The target is Cu-Zn superoxide dismutase from Schistosoma mansoni.

Target sequence: MKAVCVMTGTAGVKGVVKFTQETDNGPVHVHAEFSGLKAGKHGFHVHEFGDTTNGCTSAGAHFNPTKQEHGAPEDSIRHVGDLGNVVAGADGNAVYNATDKLISLNGSHSIIGRTMVIHENEDDLGRGGHELSKVTGNAGGRLACGVIGLAAE

Starting minibinder sequence: LLEQTERDIRRLRRDRANILRKYRRAGRGERPDLRDLLRGFDYIIEGLLIKRRRVKLMIRLFRQ

Predicted starting complex, target first:
Amino acid sequence: MKAVCVMTGTAGVKGVVKFTQETDNGPVHVHAEFSGLKAGKHGFHVHEFGDTTNGCTSAGAHFNPTKQEHGAPEDSIRHVGDLGNVVAGADGNAVYNATDKLISLNGSHSIIGRTMVIHENEDDLGRGGHELSKVTGNAGGRLACGVIGLAAE
Amino acid sequence: LLEQTERDIRRLRRDRANILRKYRRAGRGERPDLRDLLRGFDYIIEGLLIKRRRVKLMIRLFRQ
């Protein structure tokens, strides 16, 4: 099963995210490419609503159906939507590759119809000691977003 | 475990209260982002309240 997300925003950040899930309960392979990012780490999360009627801010909070604190993708305590950081080089380009066990393209935790968001700042992975660390990773504003849709096999 | 869960609830409620004060003072452009933060806190607090109930039940059952 395949999904895709075309990410756009007002600050010239663009991205395409491709998702592949080979088996219904299997891991999801995530490949993303970005341009226009400031060099460094950028928080990268699934937000709960596929609503872009007010740009990225109508997408809601992190997708958190298990009602956990924010964490790193490898943590046992994390939001389902917590995909960590995208790392951009000096040229503003980034490539993200991961295999994730909590997101899914089917079932009750499906990310289909939800929104990917890339943030202006680094996600501290719940470890920054800030009042927002355990909620959003203190990643700041939303640079680009897009709705996750089904893609052709 | 119960004491840690209670401390986490109090901390999150305190931090949420700080964000709520910012929301009440905010202009219309800032409110949607702050509302999303409040929703994020609410999900986590709800999860901790459920955990607290389960821990209290476990303690009661193991004392019988």

All structures and binding outcomes described here were computed rather than measured.

Binding to the target under L37->I was predicted to improve. On the binder's second helix, both side chains rested against target L132, while binder I19 gained contact with target E131. Isoleucine branches closer to the backbone and may have fitted this hydrophobic spot better. The variant became the running best.

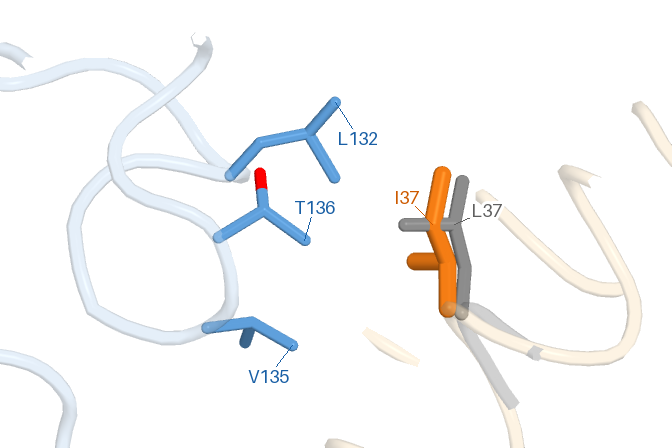
L37->I near target L132, V135 and T136, with the old side chain gray, the new one orange and target residues blue. In every panel, a dashed line is a polar contact in that particular model; the text counts only contacts that most of the models share.

The modelled effect of I44->D + E46->N on binding was severely detrimental. On the second helix, I44 had touched target Q68, E69 and V135, and E46 had formed a salt bridge with target K67. The variant could not be placed reliably on the target. An acid near target E69 and the loss of a charge pair were both plausible causes.

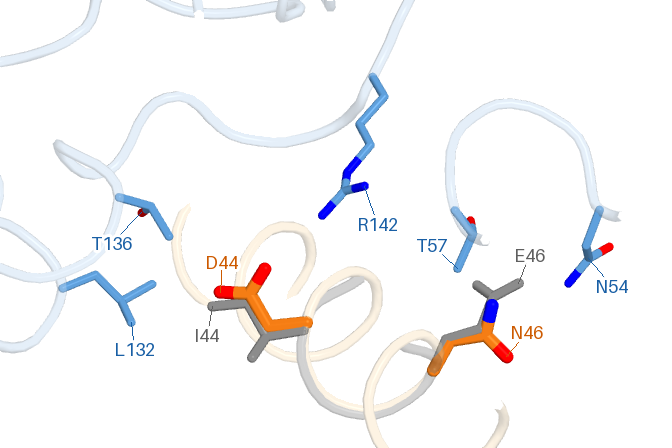
I44->D + E46->N, with the earlier binder superposed on the variant and target N54, T57, L132, T136 and R142 drawn.

Under the L12->H variant, interaction with the target was expected to be slightly favored. Leucine on the first helix had only grazed target E69, whereas histidine hydrogen-bonded to it and lay against both it and target K134. A polar side chain probably suited these charged neighbors better. Binder I44 lost contact with target Q68, but H12 was carried forward.

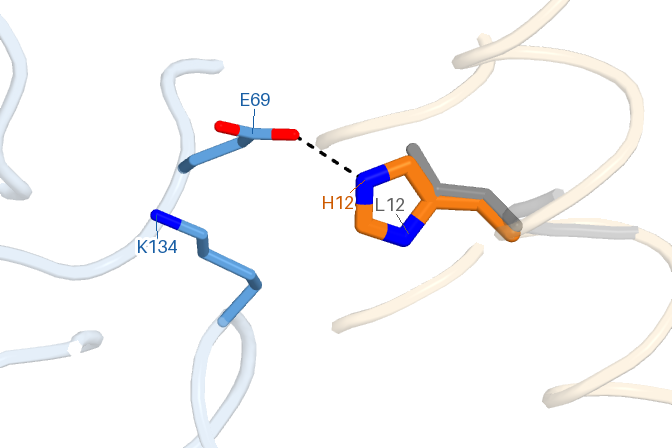
L12->H beside target E69 and K134.

For I44->F, the computed verdict was much worse binding. Phenylalanine still touched target E69 but exchanged target V135 for K134, and binder H12 lost its hydrogen bond and packing with target E69. The ring was probably too bulky to fit without disturbing its neighbor.

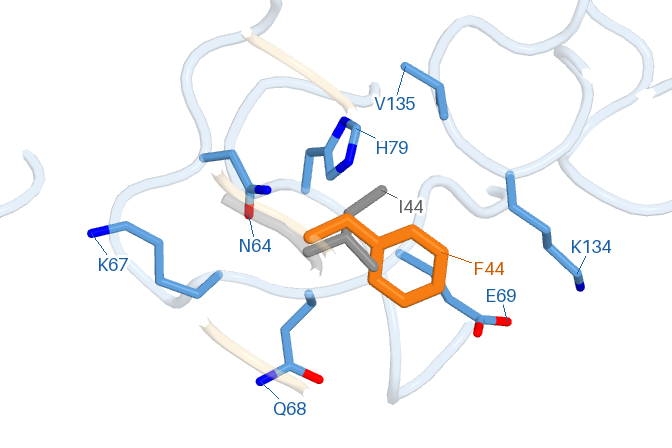
I44->F among target Q68, E69, K134 and V135.

Predicted affinity after G40->L + F41->Y stood far below that of the running best. On the second helix, leucine reached target A61, H62, H79 and V135, where glycine had made little contact. Tyrosine stayed against target V135 and hydrogen-bonded to the backbone of target E131. However, binder H12, I19 and Y43 lost packing with target K134, L132 and E48, respectively. Added bulk may have shifted the binder, though neither mutation could be blamed alone.

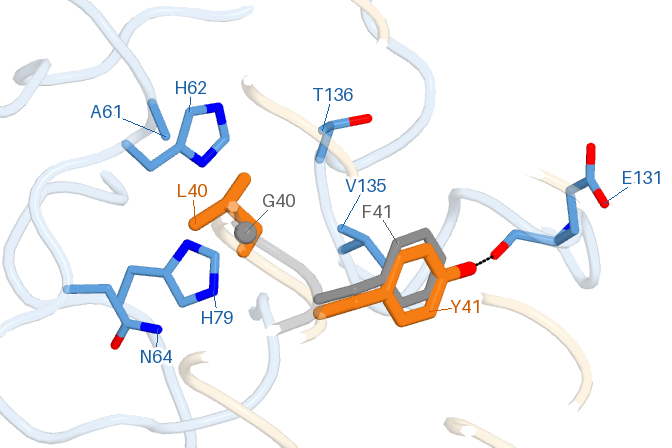
G40->L + F41->Y near target A61, H62, H79, E131 and V135.

D36->N + I44->V rendered the binder more potent at binding the target in the predictions. At second-helix position 36, a salt bridge to target R142 gave way to a hydrogen bond with the backbone of target T57, while contact with target G60 remained. Binder D33 also gained a hydrogen bond to target T57. The smaller valine still touched target E69 but no longer V135. This variant alone could not divide the credit, and both mutations were kept.

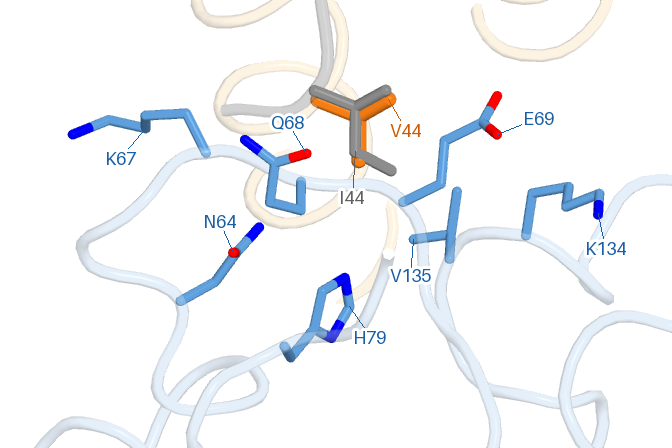
I44->V among target Q68, E69, K134 and V135.

Binding under D15->K was predicted to be greatly impaired. Aspartate on the first helix had sat close to the like-charged target E131, yet lysine only rested against that residue, forming no salt bridge. Binder H12 lost contact with target K134, and binder D33 its hydrogen bond to target T57. These losses suggested a wider shift, but did not fully explain so large a drop.

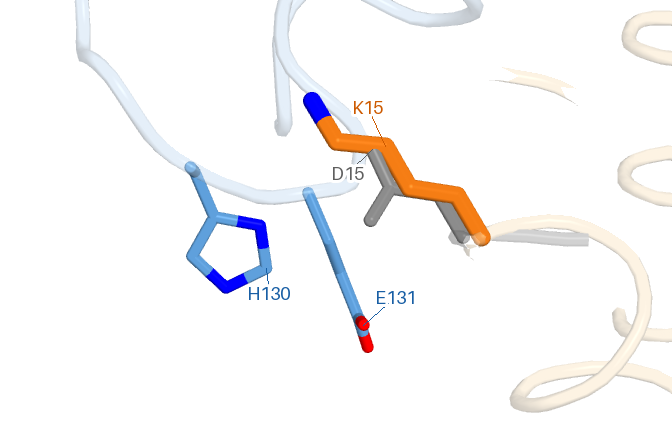
D15->K beside target H130 and E131.

The computed effect of N36->D was slightly detrimental. This reversal restored the salt bridge to target R142 but removed the hydrogen bonds from binder positions 33 and 36 to target T57, which were apparently worth a little more. The small penalty suggested that binder V44 had also contributed to the earlier gain. N36 stayed.

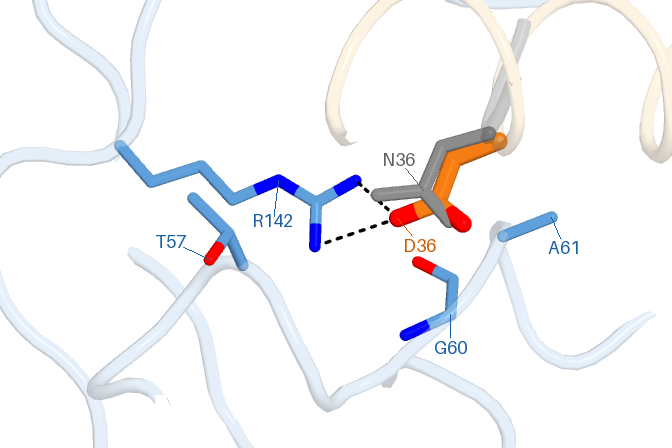
N36->D near target T57, G60, A61 and R142.

With R39->W, the modelled interaction was slightly disfavored. Arginine on the second helix had formed a salt bridge with target E48 and leaned on target F49. Tryptophan covered target F49 and G60, but this extra packing seemingly fell short of replacing the charge pair.

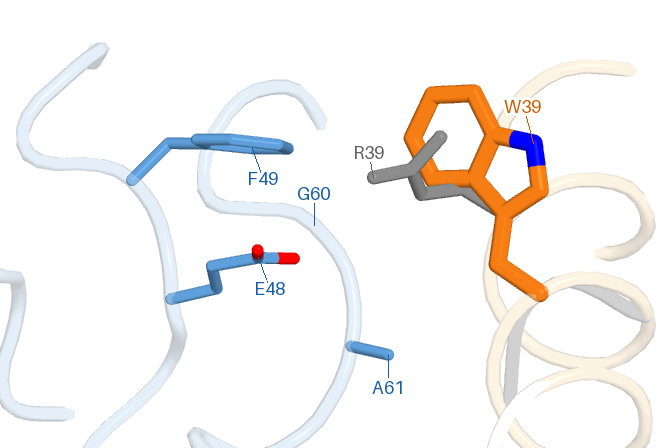
R39->W near target E48, F49, G60 and A61.

For H12->N, the predicted verdict was steady binding. Asparagine kept the hydrogen bond to target E69 while giving up contact with target K134, suggesting that the hydrogen bond was the more useful feature. The running best retained H12.

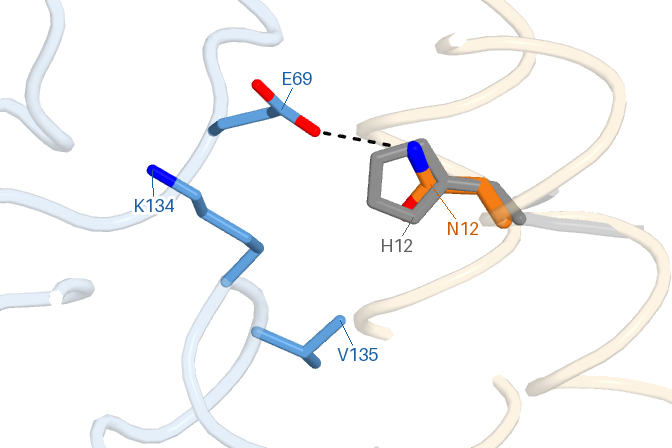
H12->N beside target E69, K134 and V135.

Computed affinity after Y43->M stood about level with that of the running best. Tyrosine on the second helix had hydrogen-bonded to target E48 and touched both it and target K67. Methionine instead lay against target N64. Either that contact compensated or the tyrosine had contributed little, and the mutation was not adopted.

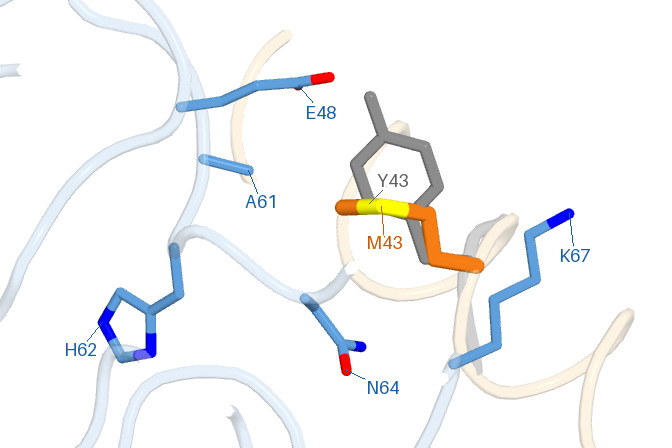
Y43->M among target E48, N64 and K67.

H12->Y left the binder's predicted potency essentially unchanged. Tyrosine also hydrogen-bonded to target E69, and it rested on target E69 and K134, although binder D15 and I19 lost packing with target E131 and L132, respectively. Hydrogen bonding appeared to matter more than size at position 12. Histidine remained.

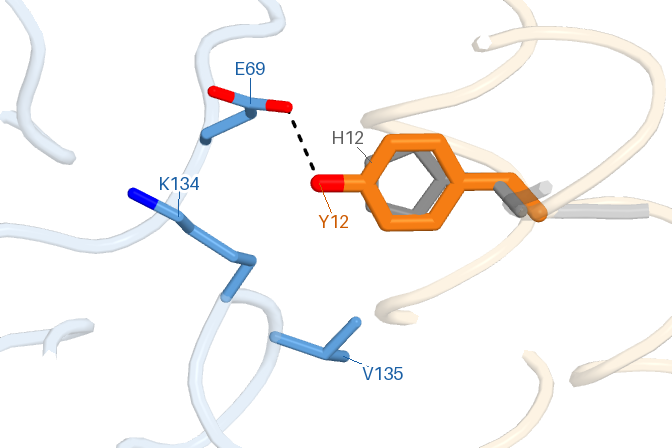
H12->Y beside target E69, K134 and V135.

Binding under R11->H + E46->Q was expected to be preserved. On the first helix, R11's salt bridge to target E69 disappeared, and histidine found no lasting partner. Glutamine stayed against target K67 and added a hydrogen bond to it. A loss and a gain may have cancelled, or both may have been minor. Neither mutation was kept.

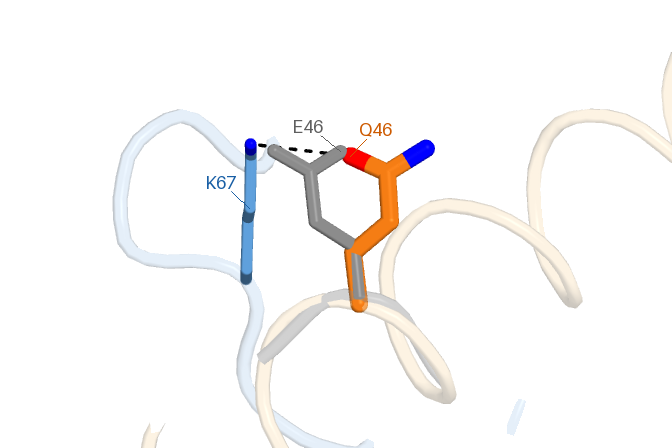
E46->Q beside target K67.

The effect of E46->Y on modelled binding was detrimental. Both side chains touched target K67, but binder D15 lost its packing with target E131. A flexible polar side chain may have suited the target lysine better than a bulky ring, though the contacts gave no clear explanation.

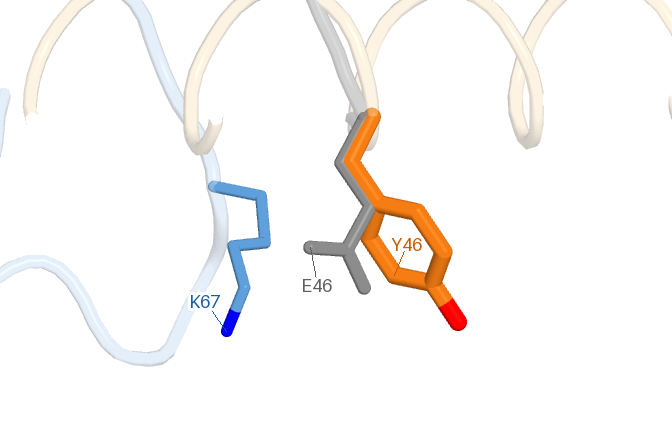
E46->Y beside target K67.

Under the D15->Y variant, interaction with the target was predicted to be largely unaffected. Tyrosine still rested against target E131 without the like charge, and binder N18 gained a hydrogen bond to that glutamate. Since this brought no clear benefit, the repulsion had probably cost little. D15 stayed.

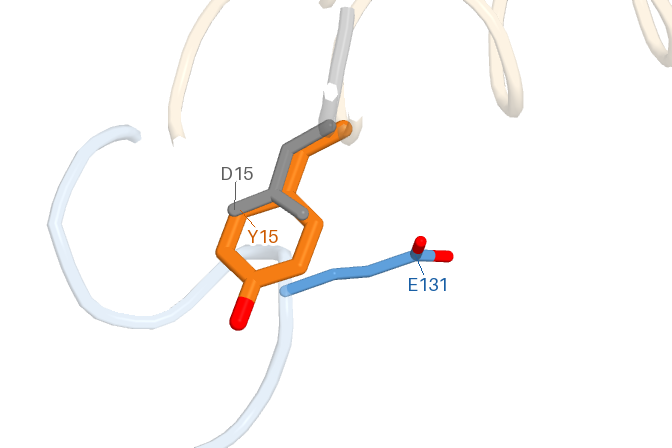
D15->Y beside target E131.

For G47->Y, the computed verdict was sharply worsened binding. Glycine on the second helix had just brushed target K67. Tyrosine pressed against target K67 and Q68, and binder N18 gained a hydrogen bond to target E131. However, target E48 lost its salt bridge with binder R39 and its packing with binder Y43. The ring probably wedged this part of the helix away.

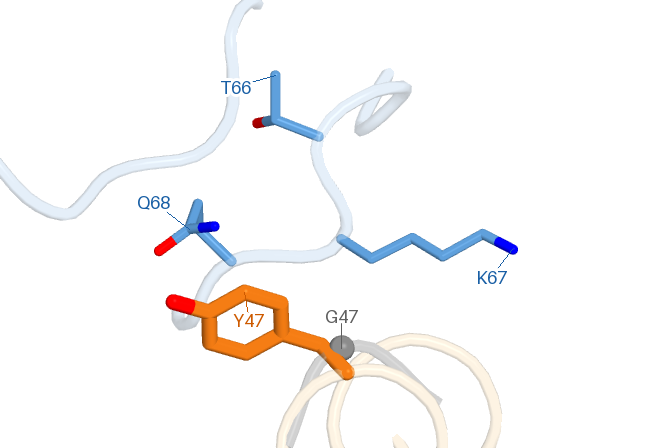
G47->Y beside target T66, K67 and Q68.

Modelled affinity after D33->E + G40->D stood roughly level with that of the running best. On the second helix, the longer glutamate kept the hydrogen bond to target T57 and added a salt bridge to target R142. Aspartate lay against target A61, V135 and T136 and hydrogen-bonded to the backbone of target H62, while binder Y43 reached target A61. Losses may have offset these gains, as binder I19 and I37 left target L132 and binder H12 left target K134. Neither mutation was adopted.

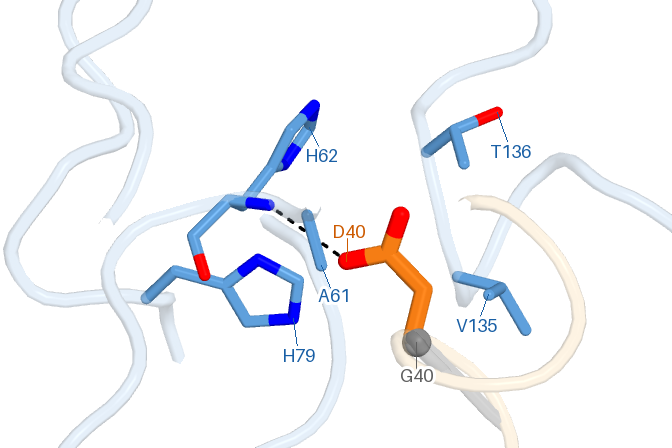
G40->D among target A61, H62, H79, V135 and T136.

F41->M + V44->D rendered the binder far less potent in the predictions. Phenylalanine had covered target L132 and V135, and valine had touched target E69. The variant found no dependable placement, so its contacts could not be read. Both variants with aspartate at position 44 behaved this way, hinting at repulsion from target E69, but each carried a second mutation, and losing the ring could also have mattered here.

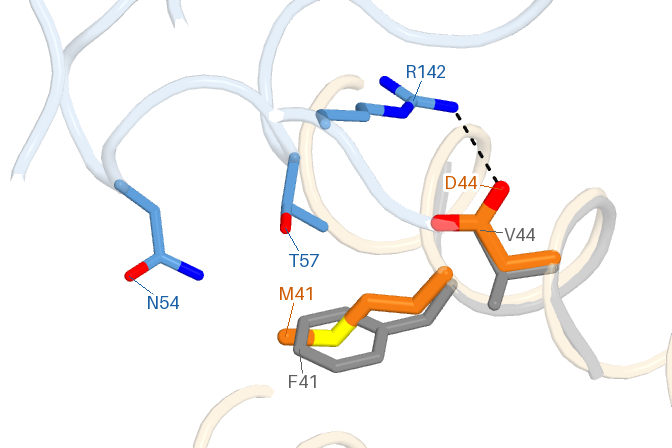
F41->M + V44->D, with the earlier binder superposed on the variant and target N54, T57 and R142 drawn.

The overall best carried L12->H + D36->N + L37->I + I44->V. It had a confidently modelled interface and was predicted to bind far better than the starting design.

Final minibinder sequence: LLEQTERDIRRHRRDRANILRKYRRAGRGERPDLRNILRGFDYVIEGLLIKRRRVKLMIRLFRQ

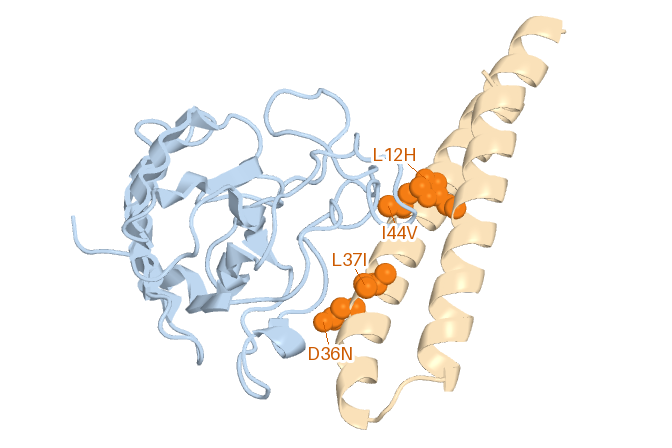
The whole final complex, with the target pale blue, the binder pale orange and the side chains that differ from the start as orange spheres.

Against this target, the predictions favored a hydrophobic patch bordered by polar contacts. Binder I19, I37 and F41 gathered on target L132, with F41 also covering target V135 and isoleucine preferred over leucine at position 37. Position 44 did best with a compact nonpolar side chain, valine. Around these, the predictions mildly favored a hydrogen-bond donor at position 12 for target E69, asparagine at 36 alongside binder D33 for target T57, and arginine at 39 for target E48. Position 46 appeared to suit glutamate or glutamine beside target K67, and position 43 accepted tyrosine or methionine.

The predictions argued against aromatic rings at binder positions 44, 46 and 47, and against lysine at 15. Aspartate at 44 and replacements of F41 also looked worth avoiding, although they were seen only in double mutants. With the same caveat, position 40 tolerated aspartate in place of glycine, whereas the variant with leucine there fared far worse.